The surface this binder covers on bacterial holo-[acyl-carrier-protein] synthase is made mostly of strands, with nonpolar side chains flanked by tyrosines and small polar residues.

Target sequence: MSNPTDDLGRPVPGIGIDVVDLDSFTESCSREGFIEKVFCKSEIAYCQAKKDPFPSFAGRFAVKEAFYKALGDPDLKAVPWRGIETISEHGQLRVQLSEKLQKKMKGRKIYLSLTHSNYVAAAVVLLLTE

Starting minibinder, 93 residues: GKTPQEVAEEALALEEALLIKLINGGKAKAEANGATYEDTYSSKMSSKEAKKEAKKILKKFVEHLASIPGVDPASIKKAAKKILKKIEEQENQ

Co-folded model of the target and the binder:
């Protein structure tokens, strides 16, 4: 299936939601190379600066999954982990995309909500025109 | 095409389904844009803790949705109030 579009060839809104179990995610982080495969250096530096880095890692993992679902591009066979970078500056979050992914946005904007606790991380990504 | 308001309402309904499953420790399934979203929880939280977490997540999500251009904040907050009531009414396990 190609990228969904409306009758005028414009991209349709994307919605992606992901909830990550912290215990399971933390276990995955113990696998050799997992963190470096999934996260950009900036994300690693940010999360490792926290007293407990795993909720922040899980949150960014949830963002990547949610974005992938929201984009819904049938030509992407796997989550392009490091092409989806969460940047945290001055208490605000934004997503920076690789050039390839930015082209797939077709002018839509990203609306992101990220929350985590001791038990779960949850992310919502909306891709909207305008 | 869907308006921002319609997308926000759909996203809120998806979040409700997932939060109810978080409380009940079950498998969550929801649909949007012709796709199926499915999560499975293995939760160690008590029912009281799960409700507290679900409310926290919902409040953050509602704040985000209400800030999106083209979304009526009053409408989203009203819908969220109904979801909060459902969360509180969940049976303890």
């Amino acid at each position: 299936m190609s990228n969904p579009t409306d009758d005028l060839g414009r991209p349709v809104p994307g919605i992606g939601i992901d909830v990550v179990d912290l215990d399971s995610f933390t276990e995955s982080c113990s696998r050799e190379g997992f963190i470096e495969k999934v996260f950009c250096k900036s994300e690693i530096a940010y999360c490792q600066a926290k007293k407990d880095p795993f909720p922040s890692f899980a949150g960014r993992f949830a963002v990547k999954e949610a974005f992938y679902k929201a984009l819904g591009d049938p030509d992407l066979k796997a989550v392009p982990w490091r092409g989806i970078e969460t940047i945290s500056e001055h208490g605000q979050l934004r997503v920076q995309l690789s050039e390839k992914l930015q082209k797939k946005m077709k002018g839509r904007k990203i609306y992101l909500s990220l929350t985590h606790s001791n038990y779960v991380a949850a992310a919502v990504v909306l891709l909207l025109t305008e | 095409g869907k308006t921002p308001q319609e997308v926000a309402e759909e996203a809120l309904a998806l979040e409700e389904a997932l939060l109810i499953k978080l409380i009940n420790g079950g498998k969550a399934k929801a649909e949007a844009n012709g796709a199926t979203y499915e999560d499975t929880y293995s939760s160690k939280m008590s029912s009281k803790e799960a409700k507290k977490e679900a409310k926290k997540i919902l409040k953050k999500f509602v704040e985000h949705l209400a800030s999106i251009p083209g979304v009526d904040p009053a409408s989203i907050k009203k819908a969220a109030k109904k979801i909060l009531k459902k969360i509180e009414e969940q049976e303890n396990q």

The binder's first helix lies against target Ile15 and Ile17, a long loop passes target Val19, and the second helix runs from target Tyr119 to Tyr111. All structures and binding effects here are computed, and experiments would be needed to confirm them. Each design is made from, and compared with, the best design so far, and its edits carry forward only when it scores higher. Residues belong to the binder unless marked as the target's.

Q: What happens with aspartate in place of Glu10 and lysine in place of Glu15, both in the first helix?

A: The design scores below the start. Glu10 rested on target Ile15, while Glu15 grazed target Ile17 and Val124. One edit shortens a side chain and the other reverses a charge, but without a reliable bound structure the cause stays open.

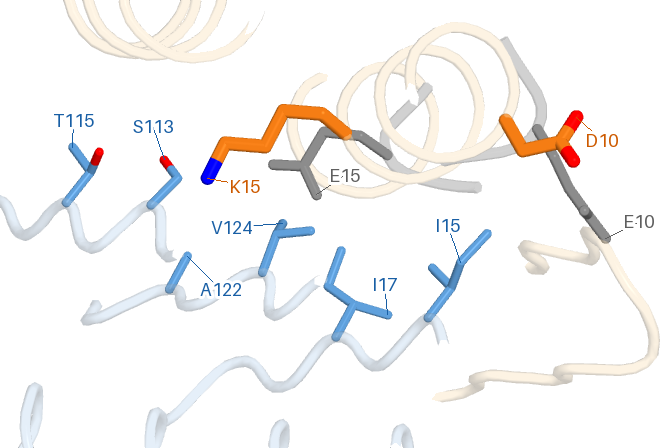
Asp10 and Lys15 near target Ile15, Ile17 and Val124, with old side chains gray, new ones orange and target residues blue. Throughout, dashed lines are the polar contacts of just the one model drawn; the discussion ignores those that don't recur across predictions.

Q: How about leucine in place of Tyr37 and serine in place of Asp39, in the long loop?

A: Predicted binding is about the same. Leu37 trades contacts with target Ile15 and Lys69 for target Ile17. Both positions lose hydrogen bonds to the target backbone, and Tyr41 leaves target Val19. Removing a negative charge near target Asp18 may offset these costs.

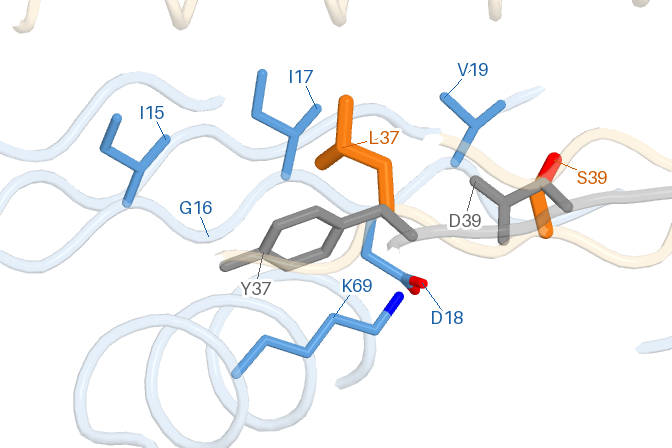
Leu37 and Ser39 beside target Ile15, Ile17, Asp18 and Val19.

Q: What do isoleucine in place of Tyr41 and leucine in place of Met45 do?

A: They leave the prediction essentially level. These loop positions still lean on target Val19 and Tyr119 respectively, suggesting that other nonpolar shapes can serve, although Glu49 loses its hydrogen bond to target Tyr119.

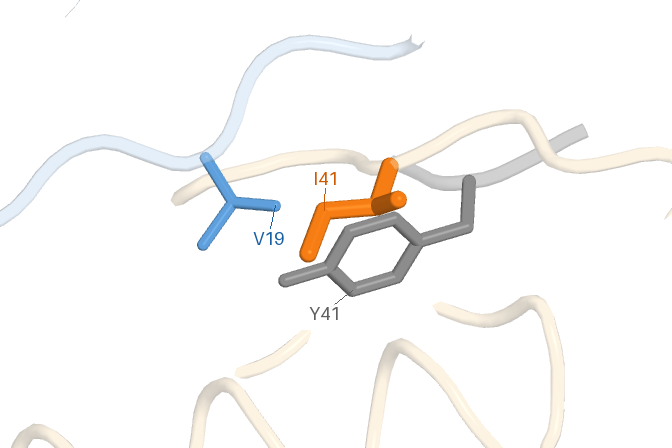
Isoleucine in place of Tyr41, with target Val19.

Q: Suppose we have glutamine in place of Tyr37 and leucine in place of Glu53?

A: That is a predicted loss, with no dependable placement on the target. The loop gives up the ring that lay against target Ile15 and Lys69. In the second helix, leucine cannot supply Glu53's hydrogen bond to target Ser117. Either could matter.

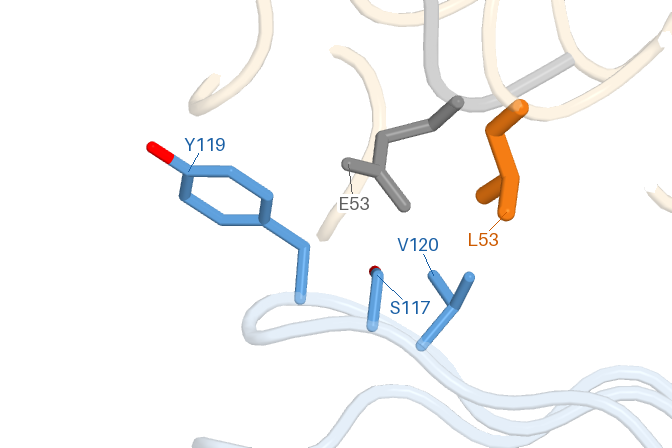
Leucine in place of Glu53, near target Ser117, Tyr119 and Val120.

Q: How does the second helix take leucine in place of Ile57 and methionine in place of Lys60?

A: Predicted binding is weaker. Ile57 sat against target Ala122, and Lys60 against target Thr115. Both replacements are nonpolar, so shape may count as well as greasiness, though the new complex is too uncertain to tell.

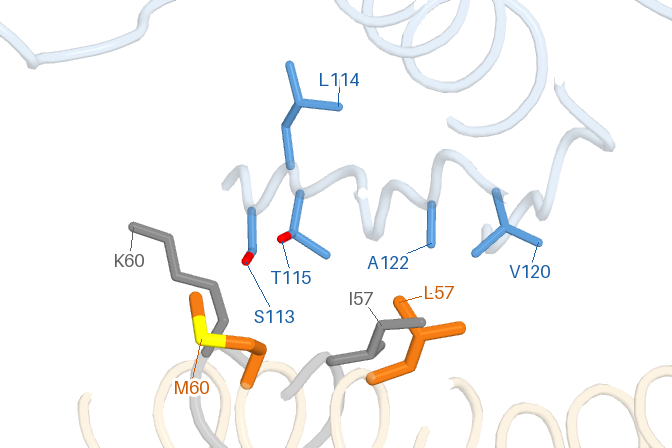
Leu57 and Met60 near target Thr115 and Ala122.

Q: What about phenylalanine in place of Ser42 and leucine in place of Ile68?

A: This scores below the start. Ser42 only brushed target Asp21, while Ile68, just past the second helix, met target Tyr111. Added bulk or altered branching might spoil the fit, but the new contacts are unresolved.

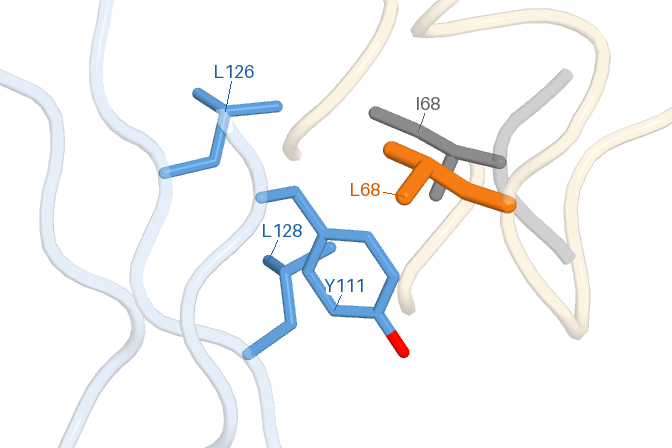
Leucine in place of Ile68, by target Tyr111, Leu126 and Leu128.

Q: And tyrosine in place of Glu15, with lysine in place of Glu53?

A: The pair gives a predicted loss and no trustworthy binding position. Glu15 had only marginal contact, whereas Glu53 engaged target Ser117 and Tyr119. Lysine's charged tip cannot accept a hydrogen bond as glutamate can, which is one possible reason.

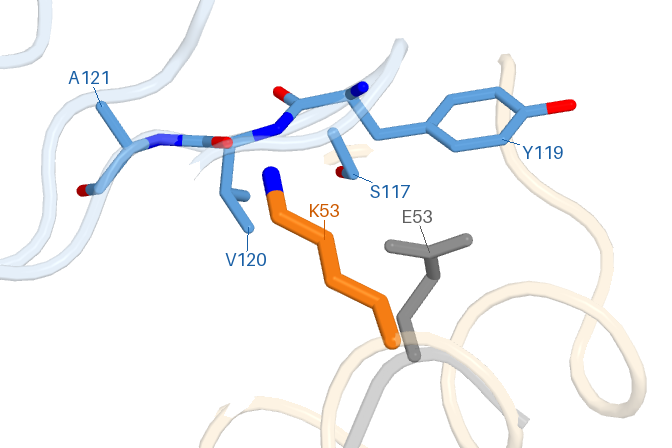
Lys53 overlaid on the earlier complex, near target Ser117 and Tyr119.

Q: What follows from glutamine in place of Tyr37 and methionine in place of Ile68?

A: Binding is predicted to be weaker. A polar amide replaces the ring on target Ile15, and a flexible chain replaces the branched one on target Tyr111. Both loop contacts could loosen, but the binder cannot be placed reliably enough to check.

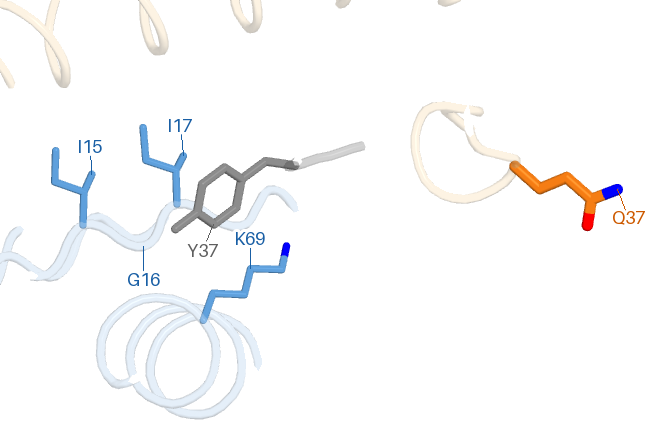
Gln37 overlaid on the earlier complex, near target Ile15 and Lys69.

Q: How do serine in place of Thr40 and leucine in place of His64 fare?

A: They bring a large predicted gain, and both carry forward. Loop position 40 has no lasting target contact either way. In the second helix, Leu64 keeps histidine's packing against target Tyr111, Leu112 and Ser113 while losing its hydrogen bond to the target Leu112 backbone. Leucine is probably cheaper to bury than a polar ring, though its contribution is not isolated.

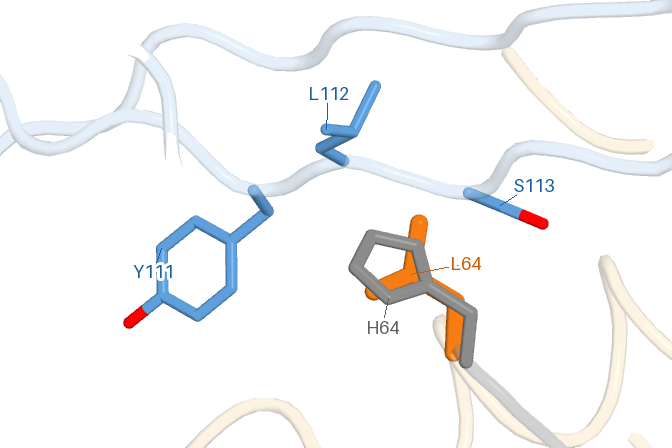
Leucine in place of His64, with target Tyr111, Leu112 and Ser113.

Q: What happens with serine in place of Asn33 and glutamate in place of Ile57?

A: The result scores far below the best design so far, and its placement is uncertain. Asn33, in the loop, hydrogen-bonded to the backbone of target Pro13. Ile57 covered target Ala122, a nonpolar spot where burying a charge is likely to be costly.

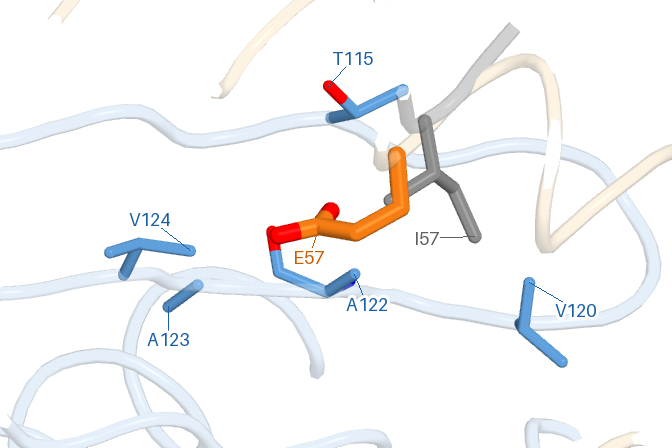
Glu57 overlaid on the earlier complex, near target Thr115, Ala122 and Val124.

Q: What if lysine in place of Glu53 is paired with leucine in place of Ile68?

A: Predicted binding is much weaker, and no convincing complex emerges. The edits may disturb both ends of the second helix, at target Ser117 and Tyr119 and at target Tyr111 and Leu128. Each appeared in an earlier loss, but never alone.

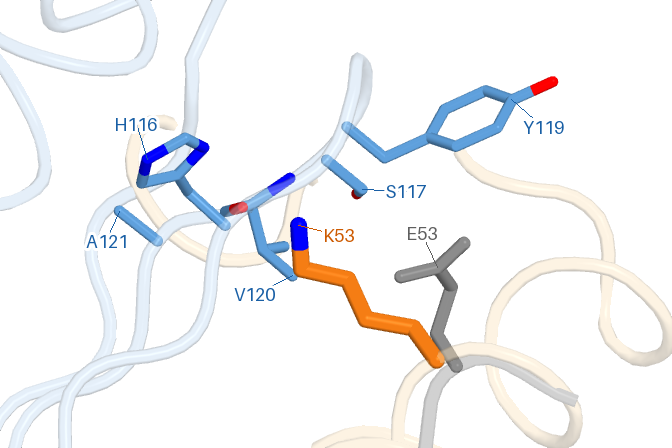
Lys53 overlaid on the earlier complex, beside target His116, Ser117 and Tyr119.

Q: How about asparagine in place of Ala11 and aspartate in place of Glu53?

A: The predicted loss is large, and the binder sits differently. In the first helix, the larger, polar Asn11 loses alanine's contact with target Ile15. Asp53 still hydrogen-bonds to target Ser117 but no longer rests on target Tyr119, so that bond alone seems insufficient to hold the arrangement.

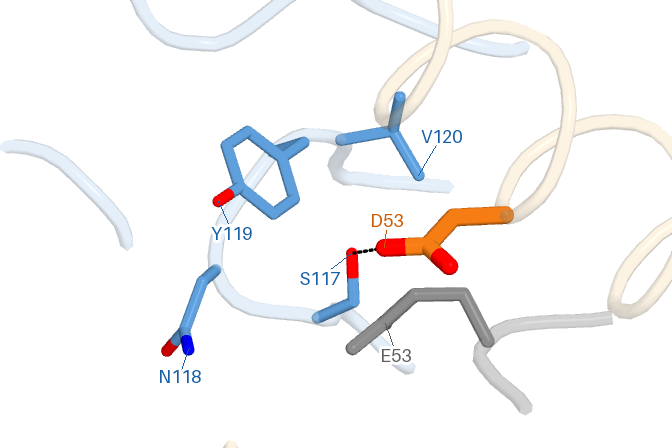
Aspartate in place of Glu53, with target Ser117 and Tyr119.

Q: What comes of methionine in place of Lys21 and phenylalanine in place of Tyr41?

A: Predicted binding is stronger, and both edits are kept. Position 21, in the first helix, makes no consistent target contact before or after. Tyr41 had been skimming target Asp21, whereas Phe41 settles against target Val19, Val20, Asp21 and Val120. Glu53 also gains target Val120. Shedding the hydroxyl plausibly lets the ring sit among the valines, although Met21 may contribute.

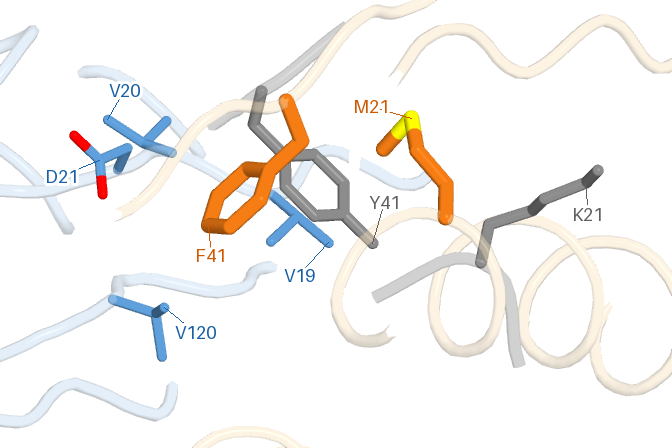
Phe41 and Met21, shown with target Val19, Val20, Asp21 and Val120.

Q: How does the loop respond to phenylalanine in place of Asp39 and glycine in place of Met45?

A: The design scores far below the best design so far. Asp39, though near target Asp18, had formed a salt bridge with target Lys69, and Met45 covered target Tyr119 and Val120. The new complex is unclear, but phenylalanine cannot pair charges and glycine has no side chain to pack.

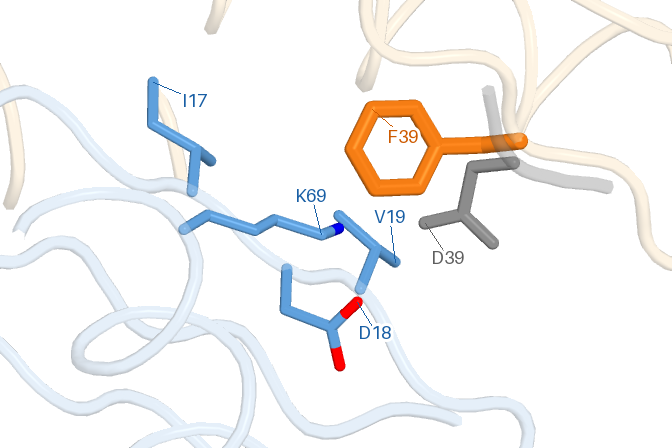
Phe39 overlaid on the earlier complex, near target Asp18 and Lys69.

Q: What about asparagine in place of both Leu14 and Phe41?

A: A large predicted loss results. Asn14, in the first helix, only grazes target Ile17, where leucine fitted closely, and Asn41 abandons the target's valines. Small amides appear ill suited to these oily patches. The binder shifts toward target Arg31, Phe61 and Trp81, but those new contacts do not compensate.

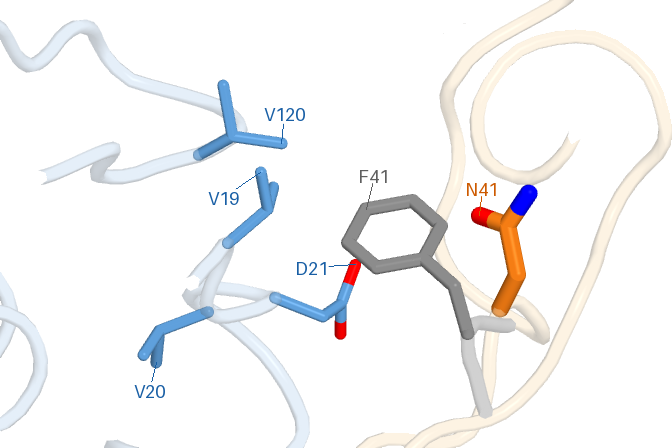
Asparagine in place of Phe41, with target Val19, Asp21 and Val120.

Q: And proline in place of both Glu10 and Leu65?

A: Predicted binding is far weaker, with no credible bound arrangement. These residues touched target Ile15 and Leu126 only lightly. Each sits in a helix, however, and proline lacks the backbone hydrogen that helices use for bonding, so the damage may be to the fold.

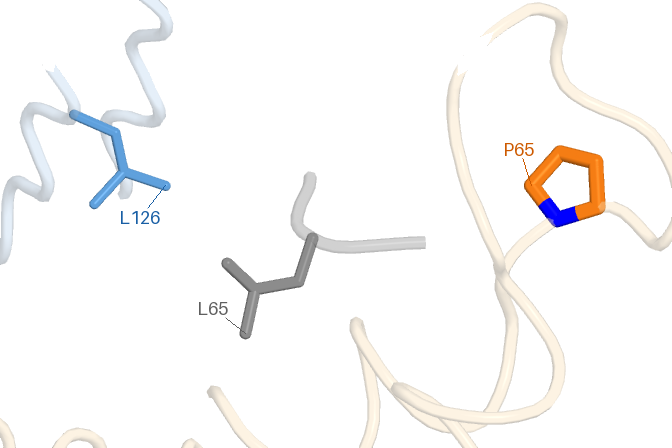
Pro65 overlaid on the earlier complex, beside target Leu126.

Q: What do serine in place of Glu15 and lysine in place of Thr36 do?

A: This design scores above the best design so far and replaces it. Ser15 touches target Ile17 less than glutamate did, loop position 36 still has no stable contact, and Ala11 leaves target Ile15. Meanwhile, Lys56 hydrogen-bonds to the target His116 backbone, Lys60 gains a backbone hydrogen bond with target Ser113, and Phe61 reaches target Ala122. Perhaps a smaller residue at 15 lets the second helix settle, but the edited residues' own contacts do not explain the gain.

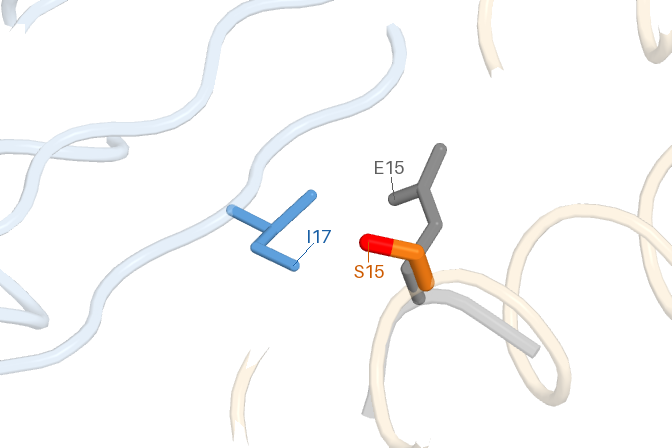
Serine in place of Glu15, beside target Ile17.

Q: Suppose the second helix has arginine in place of Glu49 and leucine in place of Glu53?

A: That gives a predicted loss. Arg49 keeps the hydrogen bond to target Tyr119 and adds packing there. Leu53 also touches that ring but loses target Ser117 and Val120, and Lys56's bond to target His116 disappears. The contacts point toward position 53 as the likelier cause.

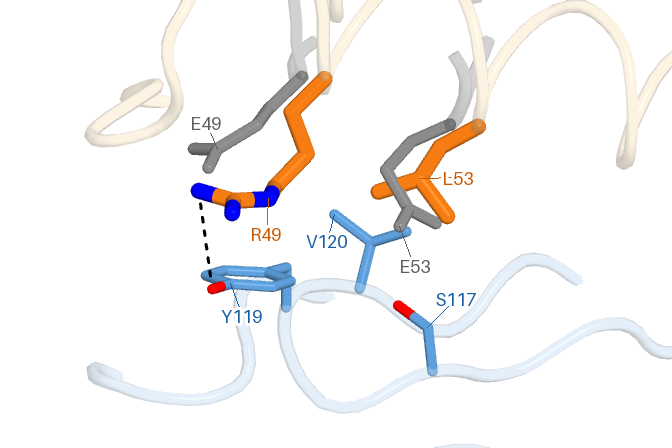
Arg49 and Leu53 with target Ser117, Tyr119 and Val120.

Q: How do alanine in place of Leu14 and asparagine in place of Ser15 fare?

A: Binding is predicted to be much weaker. Ala14 scarcely reaches target Ile17, and position 15 remains marginal. Ala11 regains target Ile15, but Lys60 loses its bond with target Ser113, and Phe61 leaves target Ala122 and Ala123. Side-chain size in the first helix may therefore influence how the second sits.

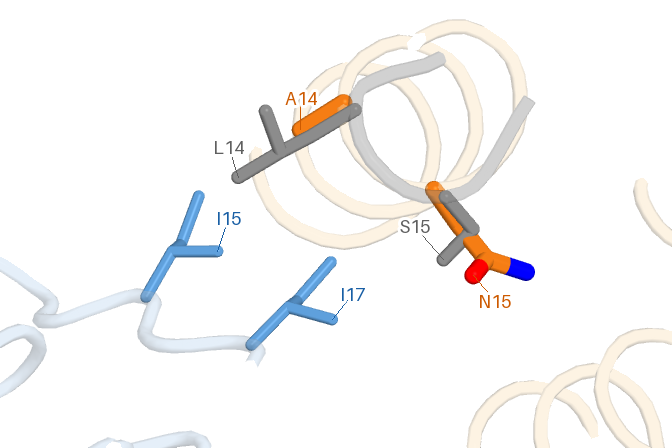
Ala14 and Asn15 near target Ile15 and Ile17.

The best design overall carries Ser15, Met21, Lys36, Ser40, Phe41 and Leu64. It scores far above the start, and its interface is predicted with confidence.

Its sequence: GKTPQEVAEEALALSEALLIMLINGGKAKAEANGAKYEDSFSSKMSSKEAKKEAKKILKKFVELLASIPGVDPASIKKAAKKILKKIEEQENQ

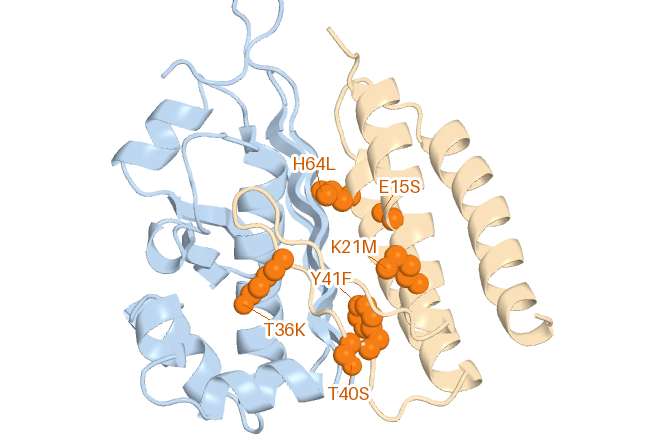
The whole final complex, with the target pale blue, the binder pale orange and side chains that differ from the start as orange spheres.

The predictions favor a binder that covers this target's strands with well-fitted nonpolar side chains. In the first helix, Val7 meets target Ile15 and its neighbors, while Leu14 and Leu18 cover target Ile17. In the loop, Phe41 rests on target Val19 and Met45 on target Tyr119. Ile57 and Phe61 share target Ala122, and Leu64, Ile68 and Pro69 gather around target Tyr111.

Polar side chains suit the target's loop, where Glu49 hydrogen-bonds to target Tyr119 and Glu53 has the length to bond with target Ser117 while lying against target Tyr119 and Val120. Every design that replaces Glu53 scores lower.

Because the edits come in pairs, preferences at single positions remain inferences. With that caution, the predictions favor leucine at 64, phenylalanine at 41, glutamate at 53 and a small serine at 15. They argue against shrinking Leu14, putting asparagine at 14 or 41, burying a charge at 57, reshaping Ile68 or introducing proline into the helices.